DndE from Salinibacter ruber is a protein involved in the sulfur modification of DNA.

Target sequence, possibly one domain of the protein: MNFRRMRFTEDISKKLGLLKGRTGITPNILCRIGFCMSVETPSIPDPNEFAERGDREIDRPVLLGTYDPLFVAMIKERCKRDELNATGDELYEHFRAHVHRGVALLYKRVKDLPDMKHLMPDPERVPETADE

The site is a largely hydrophobic surface of helices and loops, and the binder is a 94-residue helical minibinder.

Starting design: MKKISKKVMKRLRKVIFLMQIPVDIEKVKDPEDKEKLYELAAEFLKILAELFAAIGNEEKTEEEVIELLDRAEKAGKKLIKAYKKIIEKEEKKN

Predicted starting complex, target first:
Amino acid sequence: MNFRRMRFTEDISKKLGLLKGRTGITPNILCRIGFCMSVETPSIPDPNEFAERGDREIDRPVLLGTYDPLFVAMIKERCKRDELNATGDELYEHFRAHVHRGVALLYKRVKDLPDMKHLMPDPERVPETADE
Amino acid sequence: MKKISKKVMKRLRKVIFLMQIPVDIEKVKDPEDKEKLYELAAEFLKILAELFAAIGNEEKTEEEVIELLDRAEKAGKKLIKAYKKIIEKEEKKN
Repeated sequence: MNFRRMRFTEDISKKLGLLKGRTGITPNILCRIGFCMSVETPSIPDPNEFAERGDREIDRPVLLGTYDPLFVAMIKERCKRDELNATGDELYEHFRAHVHRGVALLYKRVKDLPDMKHLMPDPERVPETADE
Repeated sequence: MKKISKKVMKRLRKVIFLMQIPVDIEKVKDPEDKEKLYELAAEFLKILAELFAAIGNEEKTEEEVIELLDRAEKAGKKLIKAYKKIIEKEEKKN
């Protein structure tokens, strides 16, 4: 799979910002969750729906982290199920389509929830048994 | 909070905390340990996808979401515990 950084459509970039604001989860992790949701969805996302290249970029090491080989395996397996013989740059376009569709799916699930900002734990504290 | 109870929110907060703990599988030298960590990571990611698909889905019951939260917490803790043991083992060897 050939890419160094992912550029996002303006629409998905906006959803990533809104999701971060609501959940406190960083865009790279939101993309990972969204991708997993997308590959479990039966329909095939169309890369042409996400053809725009907006201003938000996430470098591959930040986007995938230590899970990079796992995401490569997941997109290869999904494309095989979809009977798509994608390699190199074409495999990346399908991977990117799943990330974009996945963020849209995640946004749909989360957008109507009340203030999810309280989902981010204090990184230095373990909450005790609080009464409230 | 339309469908999310305080109980679900508290559990979801724990799962999100586990997601943020760094796990650097590529720094693991032993190939068998590396493969085990990738298997645990794949399981954790799959359960997370099911959980986030269920959250806010009006067709899902609170019991179904709590079951996914339990599975996600167990999978996340298992990954992190295995990682810490493997890294500790490797630091003592060389």

At the start, the binder's first helix sets I16, M19 and Q20 against target I25, I33 and I29, respectively. Its second helix places L45 among target Y67, L70 and F71, and F52 against target I33 and M37.

All structures and outcomes here are computed predictions, untested by experiment. Each design makes one or more swaps in the incumbent, the best design so far.

## Design 1: R13->F and A53->G

In the binder's first helix, R13 grazes target H118, L119 and P121; in its second, A53 grazes target M37. Against the starting design, the predicted advantage goes to the variant by a wide margin, and it becomes the incumbent.

F13 rests against target T23, M116, L119 and M120, while G53 brushes target M37 and E40. Binder M9 and F17 gain contacts with target M116 and M120, respectively, and binder K2 gains a backbone hydrogen bond to target R109. An aromatic ring probably suits this nonpolar patch better than a charge, although neither swap is tested alone.

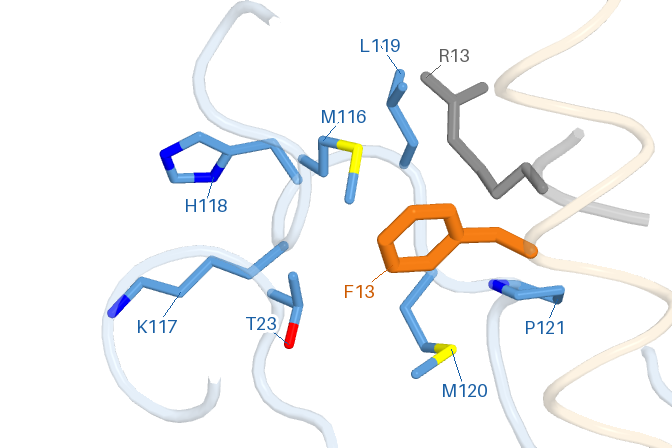
R13->F near target T23, M116, L119 and M120, with the old side chain gray, the new one orange and target residues blue. Only one of the repeated predictions is pictured each time, with dashes for its possible hydrogen bonds; the text follows the consensus of the predictions, so the two can differ.

## Design 2: K84->L

K84, in the binder's third helix, lies against target E128 and hydrogen-bonds to its backbone. The variant is predicted to underperform the incumbent badly.

It cannot be placed reliably on the target. Leucine's side chain cannot donate that hydrogen bond, which may contribute.

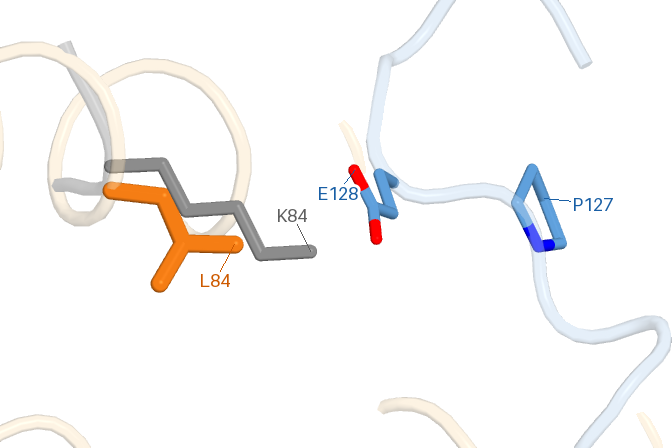
K84->L overlaid on the earlier pose, near target P127 and E128.

## Design 3: F52->V and K84->G

Binder F52 covers target I33, C36 and M37, and K84 meets target E128. It seems from the prediction that this variant binds far less strongly than the incumbent.

V52 no longer reaches target I33, and G84 has no lasting contact. Binder M19 moves from target I33 to R32 and Y67, and binder K2 loses its hydrogen bond. Either truncation could be responsible, and glycine may also loosen the helix.

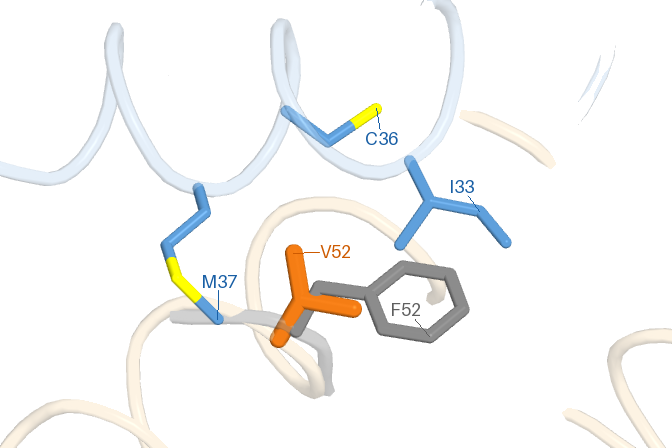
F52->V beside target I33, C36 and M37.

## Design 4: F52->D

Aspartate replaces the binder's ring over target I33, C36 and M37. For this variant, predicted affinity falls far below the incumbent's.

No dependable arrangement emerges. A short carboxylate would probably cover little of this patch and be costly to remove from water.

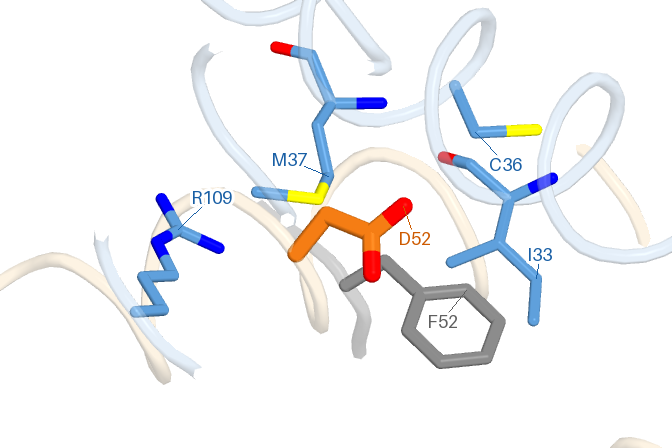
F52->D near target I33, C36, M37 and R109.

## Design 5: L48->I

L48, in the binder's second helix, only brushes target C36. In computed binding, the advantage lies heavily with the incumbent.

I48 has no persistent contact, and the binder shifts. Its D24 and L45 gain target T66 and C36, respectively, while its M1, K2 and I4 lose target R109. Isoleucine branches close to the backbone and may disturb how the helix packs.

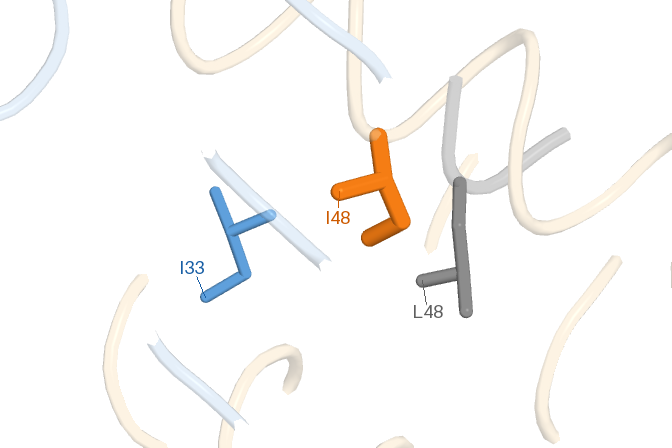
L48->I with target I33.

## Design 6: K2->E and E73->K

Binder K2, in the opening loop, has a backbone hydrogen bond to target R109; E73, in the third helix, has no regular target partner. The modelled variant stands far behind the incumbent.

E2 merely skims target R109, as K73 does target E132. Binder F17 trades target M120 for P127, and binder F44 gains target Y67. The lost hydrogen bond may matter, but the effects of the two charge reversals cannot be separated.

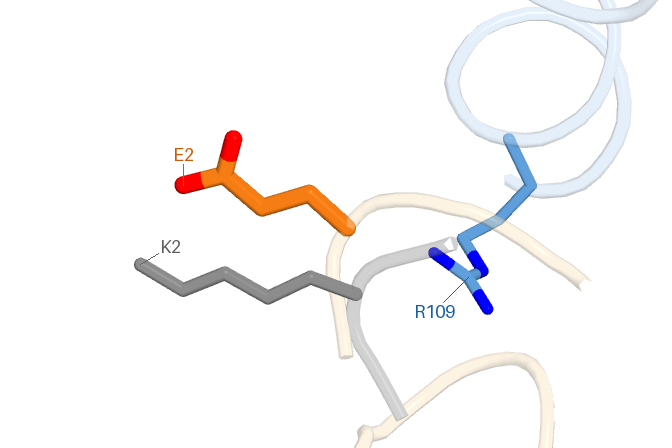
K2->E beside target R109.

## Design 7: F52->R

Arginine replaces binder F52 at target I33, C36 and M37. As modelled, the variant appears to bind much less strongly than the incumbent.

Its position on the target is uncertain. Arginine is large, so size alone seems insufficient here, and its charge is probably hard to bury.

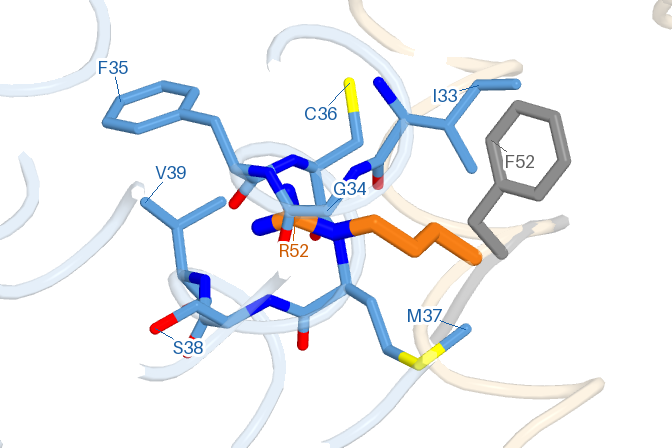
F52->R overlaid on the earlier pose, near target I33, C36 and M37.

## Design 8: M19->R

M19, in the binder's first helix, leans on target I33. With this swap, expected affinity drops steeply relative to the incumbent.

The new contacts cannot be assigned with confidence. A likely cause is the arrival of a charge where flexible, nonpolar methionine covers a hydrophobic side chain.

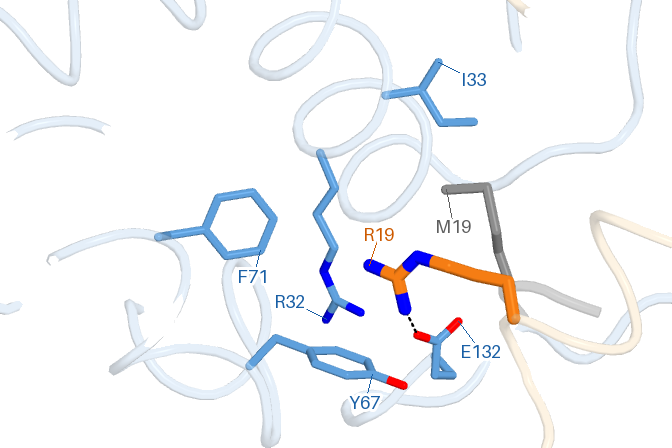
M19->R near target R32, I33, Y67 and F71.

## Design 9: F13->R and F17->K

Binder F13 contacts target T23, M116, L119 and M120; F17, one turn along, contacts target M120, P121 and V126. Between variant and incumbent, predicted binding greatly favors the incumbent.

The variant finds no convincing placement. Exchanging both rings for cations plausibly removes a continuous nonpolar face, though each swap's share is unknown.

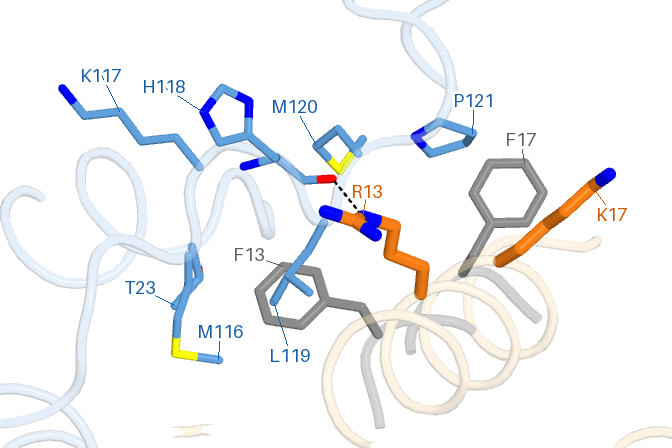
F13->R and F17->K near target T23, M116, L119, M120 and P121.

## Design 10: F52->I

Isoleucine takes the place of binder F52 over target I33, C36 and M37. In the prediction, the variant falls far short of the incumbent.

No reliable complex results. Since isoleucine is also hydrophobic, the position probably needs the reach or flat shape of the ring.

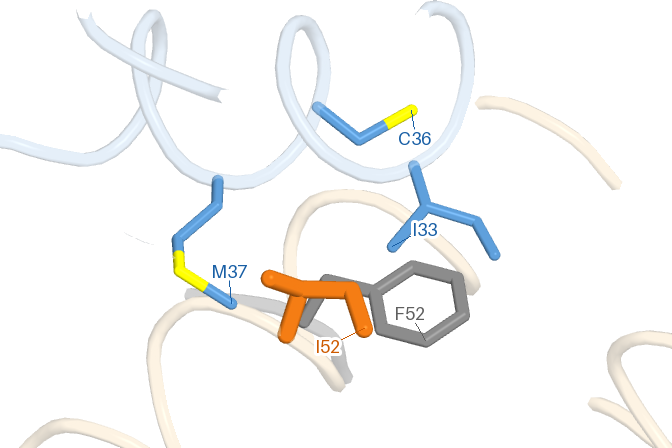
F52->I overlaid on the earlier pose, beside target I33, C36 and M37.

## Design 11: Q20->E and F52->E

Binder Q20 lies on target I29, and F52 on target I33, C36 and M37. The computation suggests that this variant binds far more weakly than the incumbent.

Its binding geometry is unresolved. Both swaps bring negative charge toward nonpolar residues, and either could account for the loss.

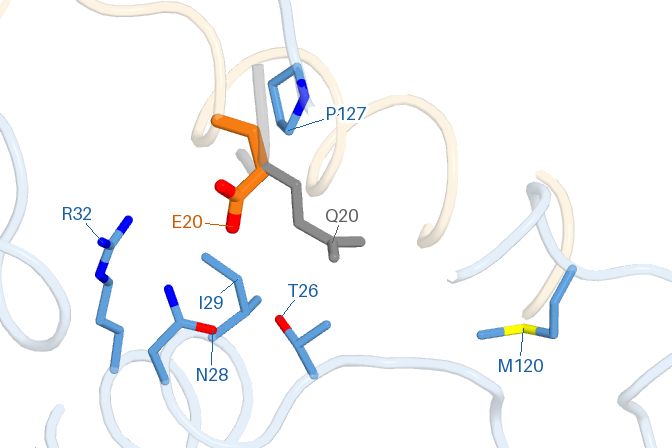
Q20->E near target T26, N28, I29 and R32.

## Design 12: F13->R and G56->A

Binder F13 sits against target T23, M116, L119 and M120, while G56, in the second helix, grazes target M37 and R109. For this variant, computed affinity falls sharply from the incumbent's level.

R13 keeps target L119 and M120 and hydrogen-bonds to the L119 backbone, but loses T23 and M116. A56 meets target M37, and binder F17 loses target M120. The new contacts apparently fail to replace the ring, although the added methyl at 56 could carry its own cost.

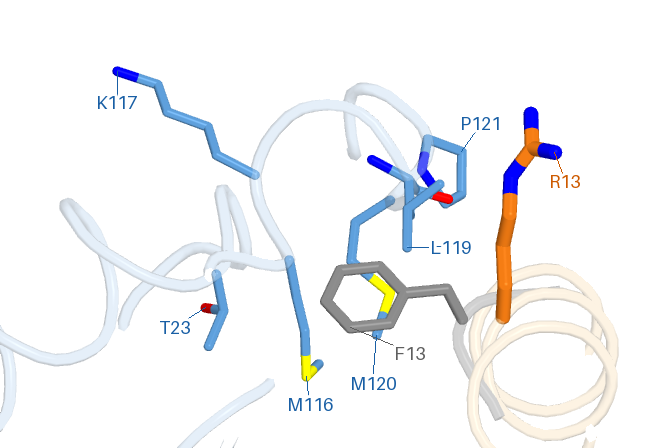
F13->R near target T23, M116, L119 and M120.

## Design 13: M9->L and E88->K

M9, in the binder's first helix, touches target L113, M116 and L119; E88, in the third, has no consistent target contact. The advantage in predicted binding goes to the variant, and both swaps join the incumbent.

L9 retains target M116 and L119, K88 finds no stable partner, and binder F17 loses target M120. These contacts do not explain the gain. Leucine's lower flexibility or the change in surface charge might help.

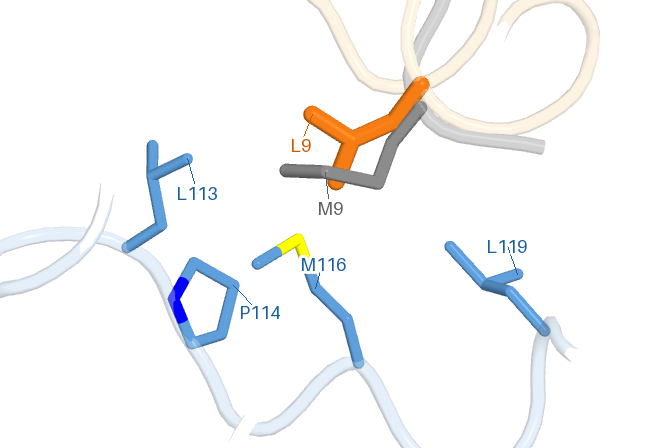
M9->L beside target L113, M116 and L119.

## Design 14: Q20->E

Binder Q20, resting on target I29, now changes alone. The variant is predicted to trail the new incumbent by a long way.

E20 still contacts target I29. Glutamate and glutamine have nearly the same shape, so the likely penalty is a charge held against a nonpolar surface.

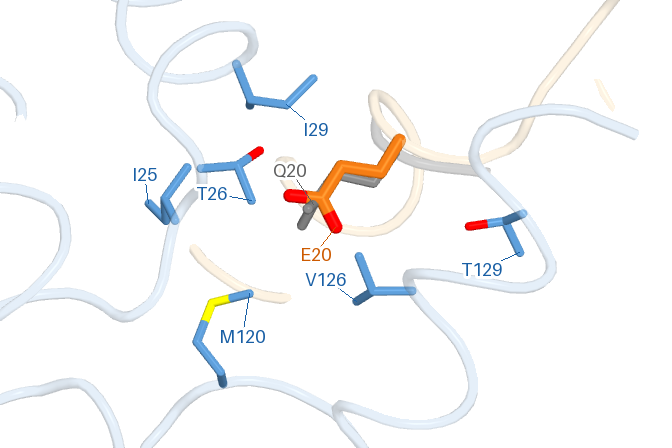
Q20->E near target I25, T26 and I29.

## Design 15: F13->R and F17->K

In the present incumbent, F13 touches target T23, I25, M116, L119 and M120, and F17 touches target P121. It seems that the modelled variant binds much less strongly.

K17 keeps target P121, but R13 only skims target H118, L119 and M120. The binder shifts, gaining contacts at target L113, D115 and M116 while its opening loop releases target R109. Together with designs 9 and 12, this suggests that F13 is an anchor.

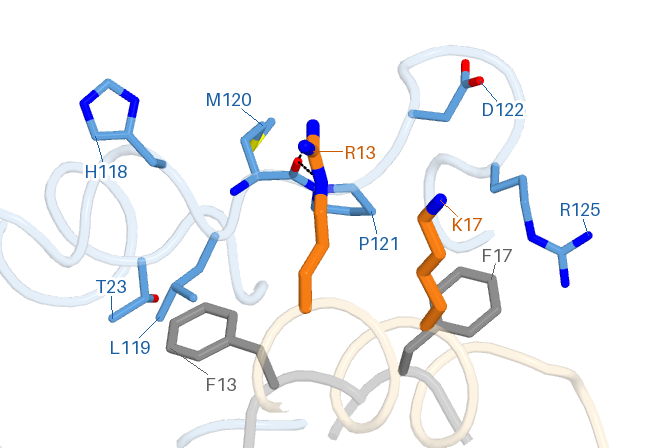
F13->R and F17->K near target T23, H118, L119, M120 and P121.

## Design 16: E73->R

Binder E73 makes no sustained contact with the target. For this variant, predicted affinity rises above the incumbent's, and the swap is kept.

R73 also lacks a lasting contact, though binder I4 gains target L113. Direct contacts leave the result unexplained; attraction to the target's acidic tail is one possibility. Design 6 also puts a cation here, but its K2->E swap may mask any benefit.

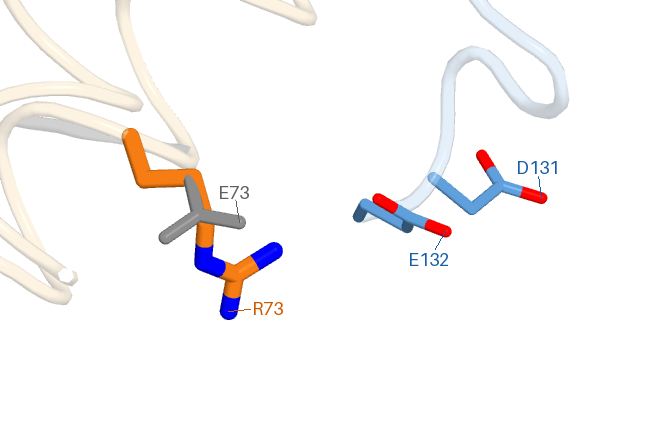
E73->R with target D131 and E132.

## What the target wants

Design 16 is the best overall. It carries M9->L, R13->F, A53->G, E73->R and E88->K, has a confidently modelled interface, and is predicted to bind far better than the start.

Final design: MKKISKKVLKRLFKVIFLMQIPVDIEKVKDPEDKEKLYELAAEFLKILAELFGAIGNEEKTEEEVIELLDRARKAGKKLIKAYKKIIKKEEKKN

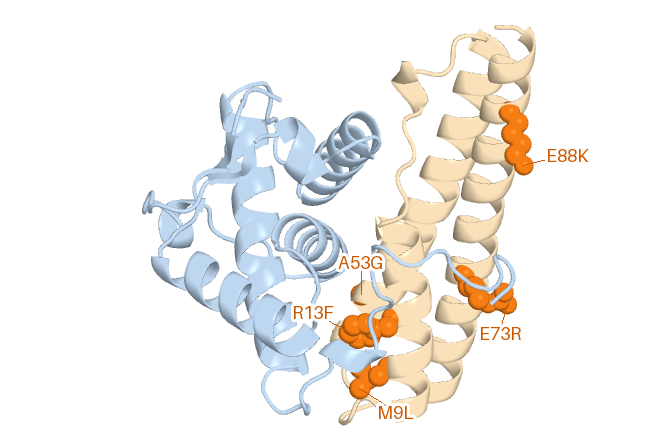
The final complex, with the target pale blue, the binder pale orange and side chains that differ from the start as orange spheres.

The predictions favor phenylalanine at two binder positions: 52, over target I33, C36 and M37, and 13, against target T23, I25, M116, L119 and M120. The evidence is firmer at 52, where even isoleucine fares poorly, since 13 changes only alongside other swaps.

Around these rings, the favored binder has nonpolar L9, F17 and M19, neutral Q20, and leucine rather than isoleucine at 48. Its opening loop hydrogen-bonds through the backbone to target R109, and its third helix keeps K84 and benefits from R73. Binder L45, against target Y67, L70, F71 and M74, and the backbone hydrogen bonds from binder V23 and I25 to target T66 extend the interface, though no swap tests them.

The predictions argue against charges at binder positions 13, 19, 20 and 52, smaller side chains at 52, and changes that draw the opening loop away from target R109.